The target was the translocation protein TolB from Oceanococcus atlanticus.

Target sequence: MKKKDATWSPDGEYIIFAAADGKDSENFSNYDIWMVSKEGRGLRQLTTNGSLDALPVVSHDQASIYFVSNRGFVEGIWKIPFPF

Starting antibody Fv, numbered sequentially along each chain: VH: EVQLVESGGGLVKPGGSLKLSCTASGFTISDYSMSWVRQTPEKRLEWVAFIYSIGGATYYPDTVKGRFTISRDNAENTLYLQMSSLKSEDTAIYYCARNETGIMKYWGLGTTLTVSS VL: DIQMTQSPSSLSASLGGRVTITCKASQDIYDLLAWYQHKPGKGPRLLIHYADELQPGIPSRFSGSGSGRDYSFSISNLEPEDVATYYCLQYQQGRSFGAGTKLELK

Backbone model:
């Protein structure tokens, strides 16, 4: 698993990052957004679209995760709810 | 020493409103996410409200969404639960809790709400 | 919504004995499971988080295990102060408690 673009949640309890989970690690364009606690527990994938998802940022109120994605066949900014 | 003291419980008729308070001591309330959890007469525990420390995003289960509002007053170091459109199934002991790692770690002793005609 | 099925609803066991309580989640919760002890007139007490990590100050006779959807909690060498109701909590998505297990001593 290759990892990049790590950022903290505003409360300092979680790390959000982009990672490629495929055995096709030769396919560098298949990154998705992942999350783990500051203690390294509860590692889980947040996006499963076949697109490139990267550069996550957590909103200041911790309601949303924004990220860059090409899922709209052009590069754009997308959001998902912060996992609660 | 971390302490949480709930107050404001009582008897309310269906359709009524009530505001619970939770006064914190031993820590600054704005530094932590906080929750309200209730225990029903059947001894079930139910999470009913959550507020993040920074920016204050709030979350509610569908059972209370639109009727309950969590908030805090940092100057008074106090957490609130505003409840409206109360139903008999809202009868419970209500606990205030300070979260760590996203879950309730320090709890108060609770305050009782009874919703009855 | 993630539903938690906790079993059994009640237990009766002898001092010095061992009991096991289980919780099953309706979907994977990635070890994001806690165990609480609750006694009348008090707030719940967090015993275990991350399925298997004891909180500071909690005796080692309490233990937790499991993964995926299936989780267990055990108390060994039962003591009188263990009389309580025990709840699991999932915190992968929202917060959902099990229905509770009332523990009594014979």
């Amino acid at each position: 698993m290759k990892k990049k673009d790590a950022t903290w949640s505003p409360d300092g309890e979680y790390i959000i990052f982009a990672a490629a989970d495929g055995k096709d690690s030769e396919n560098f364009s298949n990154y998705d957004i992942w999350m783990v606690s500051k203690e390294g527990r509860g590692l889980r994938q947040l996006t499963t679209n076949g697109s490139l998802d990267a550069l996550p940022v957590v909103s200041h109120d911790q309601a949303s995760i924004y990220f860059v994605s090409n899922r709209g066949f052009v590069e754009g900014i997308w959001k998902i709810p912060f996992p609660f | 020493e971390v302490q949480l003291v709930e107050s404001g419980g009582g008897l309310v008729k269906p359709g009524g409103s009530l505001k619970l308070s939770c006064t914190a001591s031993g820590f600054t309330i704005s530094d932590y996410s906080m929750s309200w959890v209730r225990q029903t007469p059947e001894k079930r525990l139910e999470w009913v409200a959550f507020i993040y420390s920074i920016g204050g995003a709030t979350y509610y289960p569908d059972t209370v969404k639109g009727r309950f509002t969590i908030s805090r007053d940092n100057a008074e170091n106090t957490l609130y639960l505003q409840m409206s459109s109360l139903k008999s199934e809202d009868t419970a002991i209500y606990y205030c809790a300070r979260n760590e790692t996203g879950i309730m770690k320090y709890w108060g002793l609770g305050t009782t709400l009874t919703v009855s005609s | 919504d993630i539903q938690m099925t906790q079993s059994p609803s009640s237990l009766s066991a002898s001092l010095g004995g061992r009991v096991t309580i289980t919780c099953k989640a309706s979907q994977d919760i990635y070890d994001l499971l806690a165990w609480y002890q609750h006694k009348p007139g008090k707030g719940p007490r967090l015993l275990i988080h991350y399925a298997d990590e004891l909180q500071p100050g909690i005796p080692s006779r309490f233990s937790g295990s499991g993964s995926g959807r299936d989780y267990s909690f055990s108390i060994s060498n039962l003591e009188p102060e263990d009389v309580a109701t025990y709840y699991c909590l999932q915190y992968q998505q929202g917060r959902s408690f099990g229905a509770g297990t009332k523990l009594e001593l014979k």

None of these binders was made or assayed; all structures and binding effects were computed.

## Design 1

Heavy-chain I54V was combined with light-chain Q55K. I54, in CDR-H2, lay against target P10 and H60, while Q55 had no lasting contact. Given these replacements, the model expected improved binding, and the design became the current lead. V54 kept the same partners and K55 remained unengaged, so the contacts did not explain the gain.

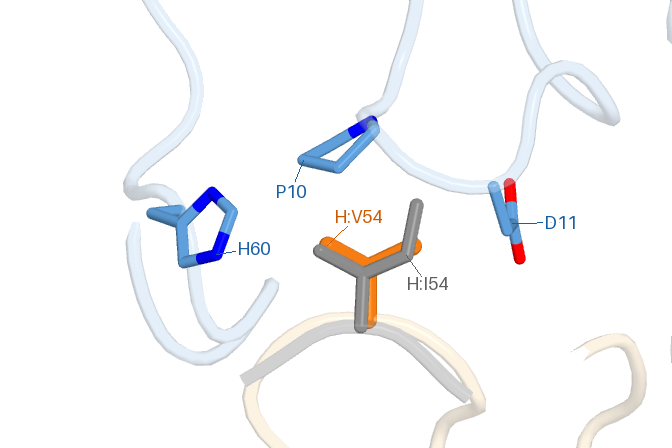
Heavy-chain I54V near target P10, D11 and H60, with the old side chain gray, the new one orange and target residues blue. The close-ups each come from a single predicted structure, whose polar contacts are dashed; the text goes by what most predictions agree on, which may be fewer bonds.

## Design 2

In light-chain L32S/Y50Q/G94I, L32 had rested on target G42 and R44, and G94 had shared a backbone hydrogen bond with F84. Y50 had hydrogen-bonded to target S37, E39 and, through backbone, R41. Affinity was estimated to be far below the current lead's. The complex could not be modelled reliably, leaving the cause unresolved.

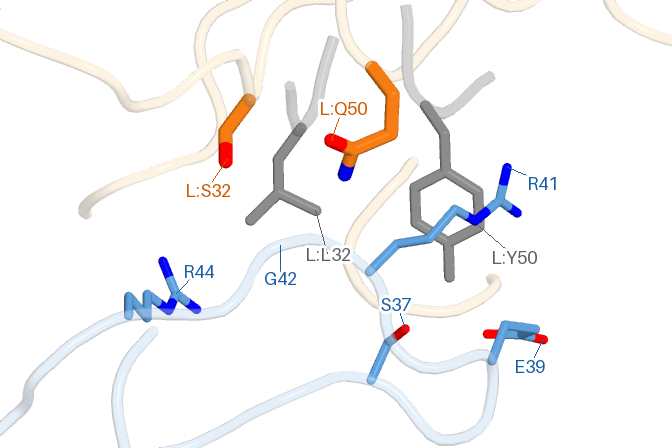
Light-chain Y50Q and L32S with target S37, E39, R41, G42 and R44.

## Design 3

Heavy-chain A57N replaced an alanine that lay against target D61 and A63 and shared a backbone hydrogen bond with D61. It was predicted to be unfavorable. N57 only grazed this loop, and heavy-chain Y52 lost target F82 and P83, suggesting that asparagine fitted poorly alongside that tyrosine.

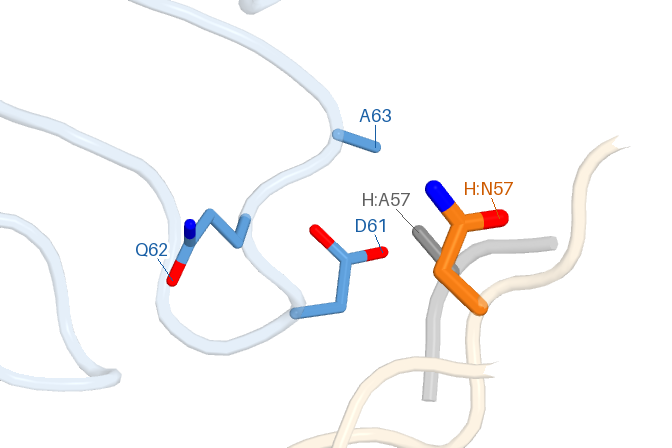
Heavy-chain A57N beside target D61, Q62 and A63.

## Design 4

Light-chain Y30T/Y50D replaced the tyrosines covering target G42 and R44, and S37, E39 and R41, respectively. Predicted binding was severely impaired. T30 disengaged, and D50 formed a salt bridge with target R41 while light-chain D31 lost its own. The exchanged charge pair apparently could not compensate for the missing rings.

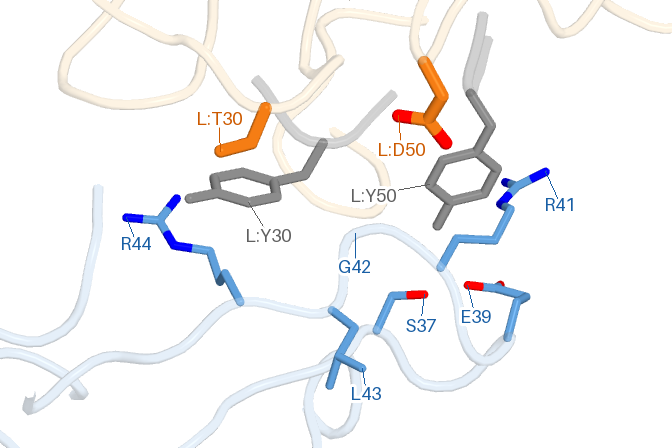
Light-chain Y50D and Y30T with target S37, E39 and R41 through R44.

## Design 5

Heavy-chain V54L and light-chain D52G altered the valine against target P10 and H60 and an aspartate paired with target R41. This form was expected to grip much less tightly. No dependable arrangement emerged; either the lost charge or the leucine's shape might have been responsible.

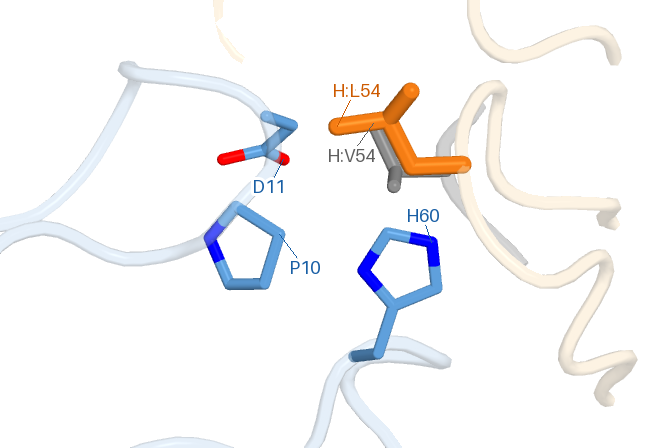
Heavy-chain V54L near target P10, D11 and H60.

## Design 6

Heavy-chain G56A and light-chain L32A replaced a glycine that brushed target D61 and the leucine on G42 and R44. The model expected greatly diminished binding. Neither alanine held a contact, and heavy-chain Y52 and A57 lost hydrogen bonds to the target backbone. Plausibly, A32 was too short and A56 disturbed CDR-H2.

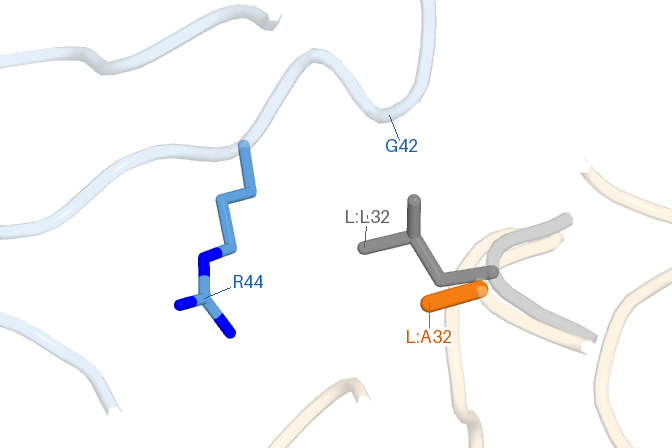
Light-chain L32A opposite target G42 and R44.

## Design 7

Heavy-chain Y59F/G102T accompanied light-chain Y30R. Y59 had touched target F84, G102 had made a backbone hydrogen bond to Y14, and Y30 had covered G42 and R44. Estimated affinity was far lower than the current lead's. The binding mode was uncertain, so repulsion between R30 and target R44 remained only a possibility.

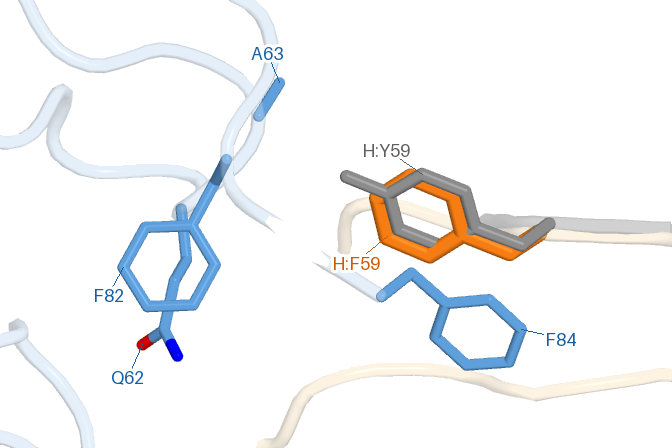
Heavy-chain Y59F, overlaid on the earlier design's pose, with target Q62, A63, F82 and F84.

## Design 8

Heavy-chain Y52N removed a ring that touched target Q62 and F82 and hydrogen-bonded to the P83 backbone. The replacement was predicted to be favorable, and this design became the current lead. N52 bonded to the target D61 backbone, while heavy-chain A57 lost its hold on D61 and V54 exchanged H60 for D11 and Q62. The smaller polar residue probably let CDR-H2 settle differently.

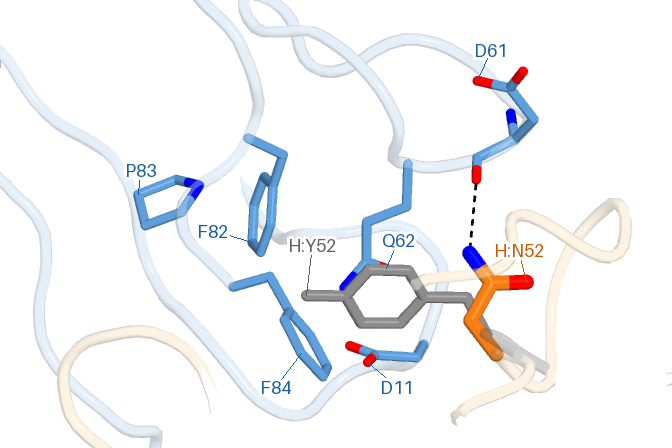
Heavy-chain Y52N among target D11, D61, Q62, F82, P83 and F84.

## Design 9

Heavy-chain N52R/A57N was combined with light-chain Y91S. N52 had bonded to the target D61 backbone, A57 had skimmed D61 and A63, and Y91 had no persistent partner. Modelled binding was improved, and the new current lead carried all three.

R52 lay against target Q62, N57 took over the D61 bond and touched A63, and S91 remained unengaged. Heavy-chain T101 gained target E13 and Y14. The contrast with design 3 suggested that N57's fit depended on its neighbors, although no replacement could be credited alone.

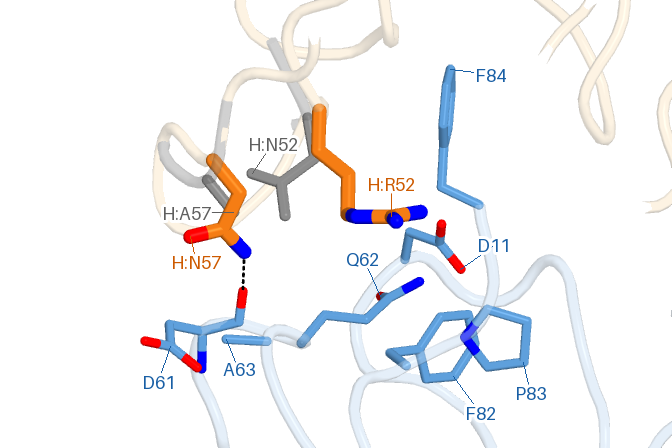
Heavy-chain N52R and A57N with target D11, D61 through A63 and F82 through F84.

## Design 10

Heavy-chain T101E was paired with light-chain Y30Q. T101, in CDR-H3, had touched target Y14 and made a backbone hydrogen bond to E13; Y30 had covered G42 and R44. A much weaker grip was predicted. Q30 kept target R44 and bonded to the Q45 backbone, but left G42. E101 approached target E39, and light-chain Y50 lost its bonds to S37 and E39, consistent with disruption by like charges.

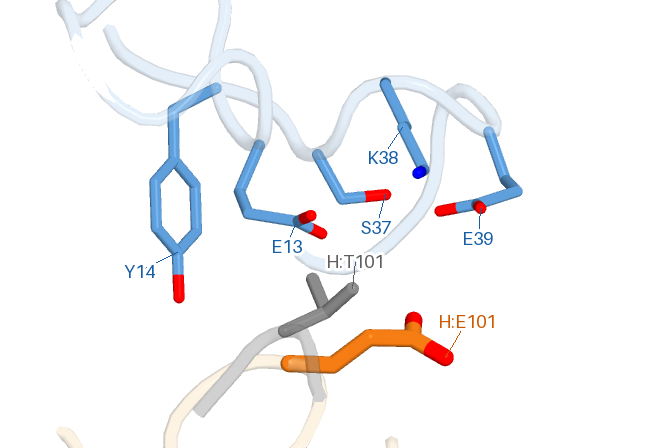
Heavy-chain T101E near target E13, Y14, S37, K38 and E39.

## Design 11

Heavy-chain Y59G and light-chain G94V both bordered target F84, which Y59 had touched and G94 had bonded backbone to backbone. The model expected diminished binding. V94 kept that bond and added contact with F84, but G59 made none. Losing the aromatic ring probably outweighed the addition.

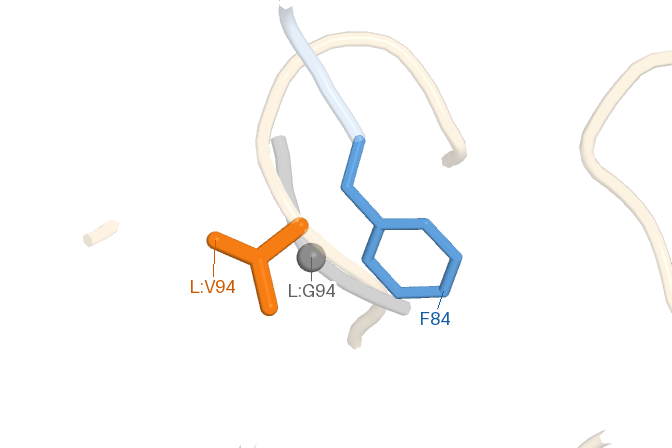
Light-chain G94V beside target F84.

## Design 12

Heavy-chain R52K and light-chain G94S replaced the arginine on target Q62 and the glycine bonded to F84. Affinity was estimated to be lower than the current lead's. K52 hydrogen-bonded to the Q62 backbone, and S94 touched F84 while keeping the bond. These contacts offered no clear reason for the decline.

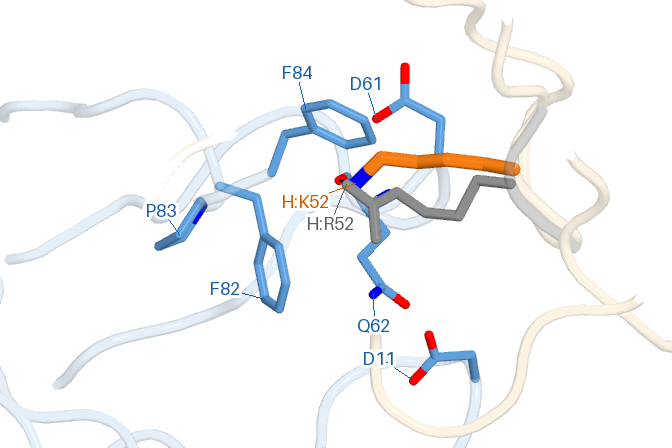
Heavy-chain R52K among target D11, D61, Q62, F82, P83 and F84.

## Design 13

Heavy-chain T101V/G102A altered residues meeting target E13 and Y14, G102 only lightly, while light-chain Y30M altered the cover over G42 and R44. The combination was predicted to be unfavorable. V101 added target S37, and A102 made a backbone bond to Y14. However, M30 reached only R44 and light-chain D31 lost its R41 salt bridge, suggesting that the cost lay in CDR-L1.

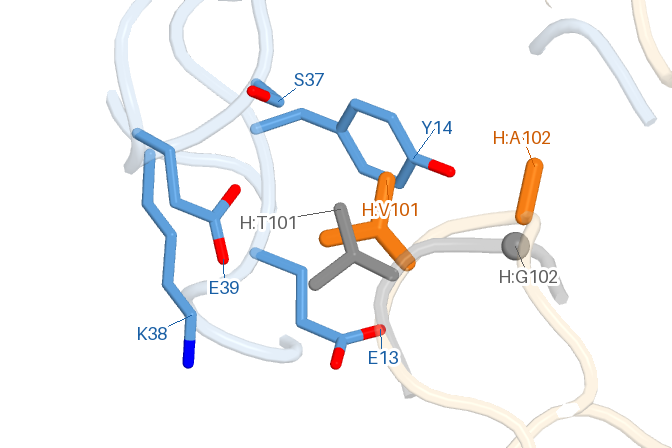
Heavy-chain T101V and G102A with target E13, Y14, S37, K38 and E39.

## Design 14

Heavy-chain R52P/V54T accompanied light-chain Y30S. R52 had touched target Q62, V54 had touched P10, D11 and Q62, and Y30 had covered G42 and R44. Predicted binding was impaired. P52 disengaged, S30 made only glancing contact, and T54 left P10 and bonded to the D61 backbone as heavy-chain N57 lost that bond. Reduced packing in both chains was a likely cause.

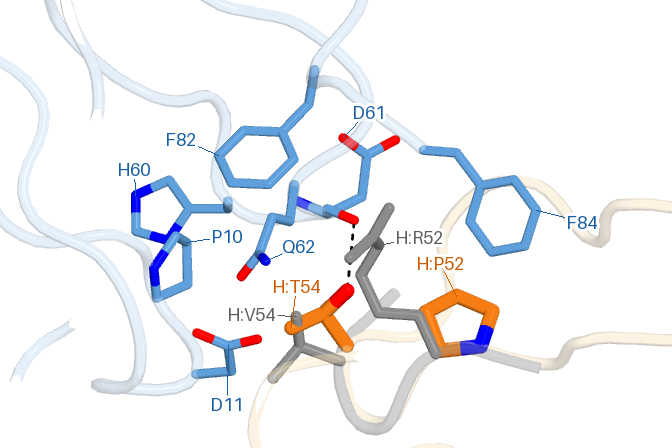
Heavy-chain V54T and R52P with target P10, D11, H60 through Q62, F82 and F84.

## Design 15

In heavy-chain E100R/T101E, E100 had grazed target E13, and T101 had engaged E13 and Y14. This form was expected to grip less tightly. R100 also only grazed E13. E101 kept the backbone bond but sat near target E39, and light-chain Y50 again lost its bonds to S37 and E39, supporting the repulsion inferred in design 10.

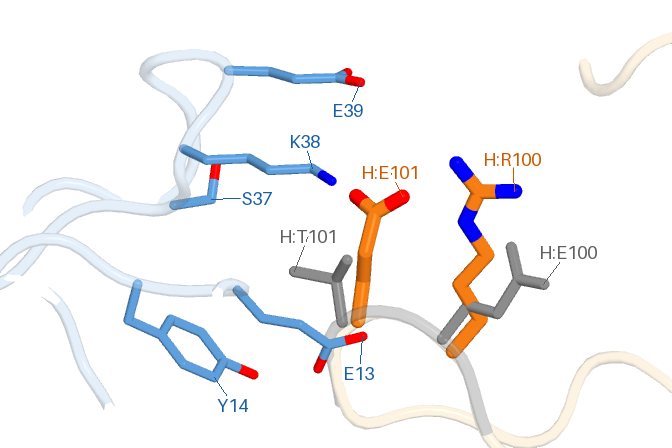
Heavy-chain T101E and E100R with target E13, Y14, S37, K38 and E39.

## Design 16

Heavy-chain G102K and light-chain Y50F replaced the glycine skimming target E13 and Y14 and the tyrosine engaging S37, E39 and R41. The model expected greatly diminished binding. F50 retained the ring contacts but, lacking a hydroxyl, lost the bonds to S37 and E39. K102 reached target Y14 and F84 but brought positive charge near R44. Either change could have been costly.

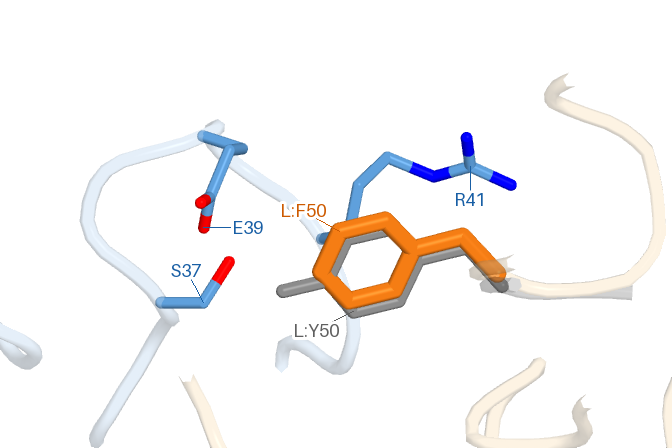
Light-chain Y50F with target S37, E39 and R41.

## Design 17

Heavy-chain Y59F was combined with light-chain D31Y/Y50N. Y59 had touched target F84, D31 had paired with R41, and Y50 had engaged S37, E39 and R41. Estimated affinity fell far below the current lead's. F59 kept F84, but Y31 touched R41 without a salt bridge and N50 retained only R41. Light-chain Y30 and L32 also lost R44, making the light-chain replacements the likelier cause.

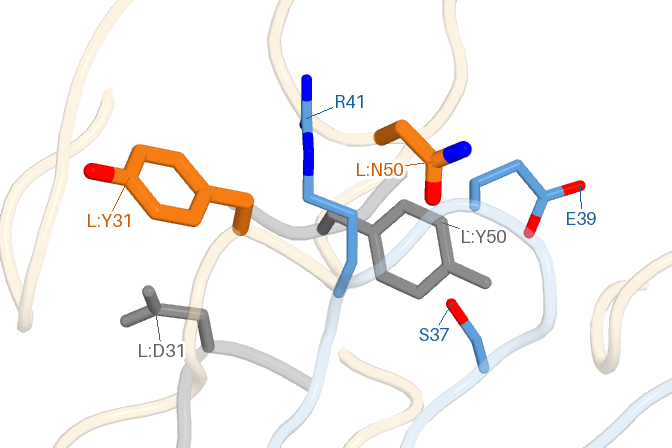
Light-chain Y50N and D31Y with target S37, E39 and R41.

## Final design and target preferences

Design 9 was the best overall, with a confidently modelled interface and predicted binding far better than the starting Fv's. It carried heavy-chain Y52R/I54V/A57N and light-chain Q55K/Y91S.

Final sequence: VH: EVQLVESGGGLVKPGGSLKLSCTASGFTISDYSMSWVRQTPEKRLEWVAFIRSVGGNTYYPDTVKGRFTISRDNAENTLYLQMSSLKSEDTAIYYCARNETGIMKYWGLGTTLTVSS VL: DIQMTQSPSSLSASLGGRVTITCKASQDIYDLLAWYQHKPGKGPRLLIHYADELKPGIPSRFSGSGSGRDYSFSISNLEPEDVATYYCLQSQQGRSFGAGTKLELK

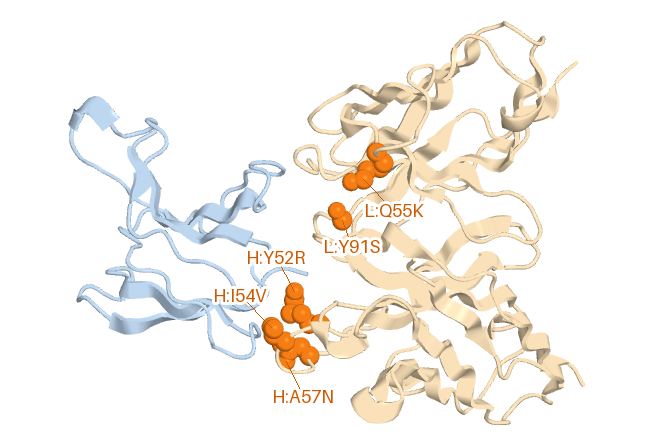
The final complex, with the target pale blue, the binder pale orange and side chains differing from the start as orange spheres.

The predictions favored keeping the light chain's hold on the target's S37 to R44 stretch, although these positions were only varied in combination. Acidic light-chain D31, D52 and E53 surrounded target R41, bulky Y30 and L32 covered G42 and R44, and Q92 hydrogen-bonded to R44. Light-chain Y50 supplied both a ring and a hydroxyl, and every design replacing it had much weaker predicted binding.

At target F84, the predictions favored aromatic heavy-chain W47, F50 and Y59, together with light-chain R95 and a glycine at light-chain 94. CDR-H2 offered room for improvement, with compact hydrophobic V54 on target P10, D11 and Q62, R52 against Q62, and polar N57 bonding to the D61 backbone, though N57 was disfavored alongside Y52. In CDR-H3, uncharged T101 and small G102 suited target E13 and Y14. The predictions argued against placing an acid near target E39 or a base near R44, and against shrinking the side chains that covered R44 and F84.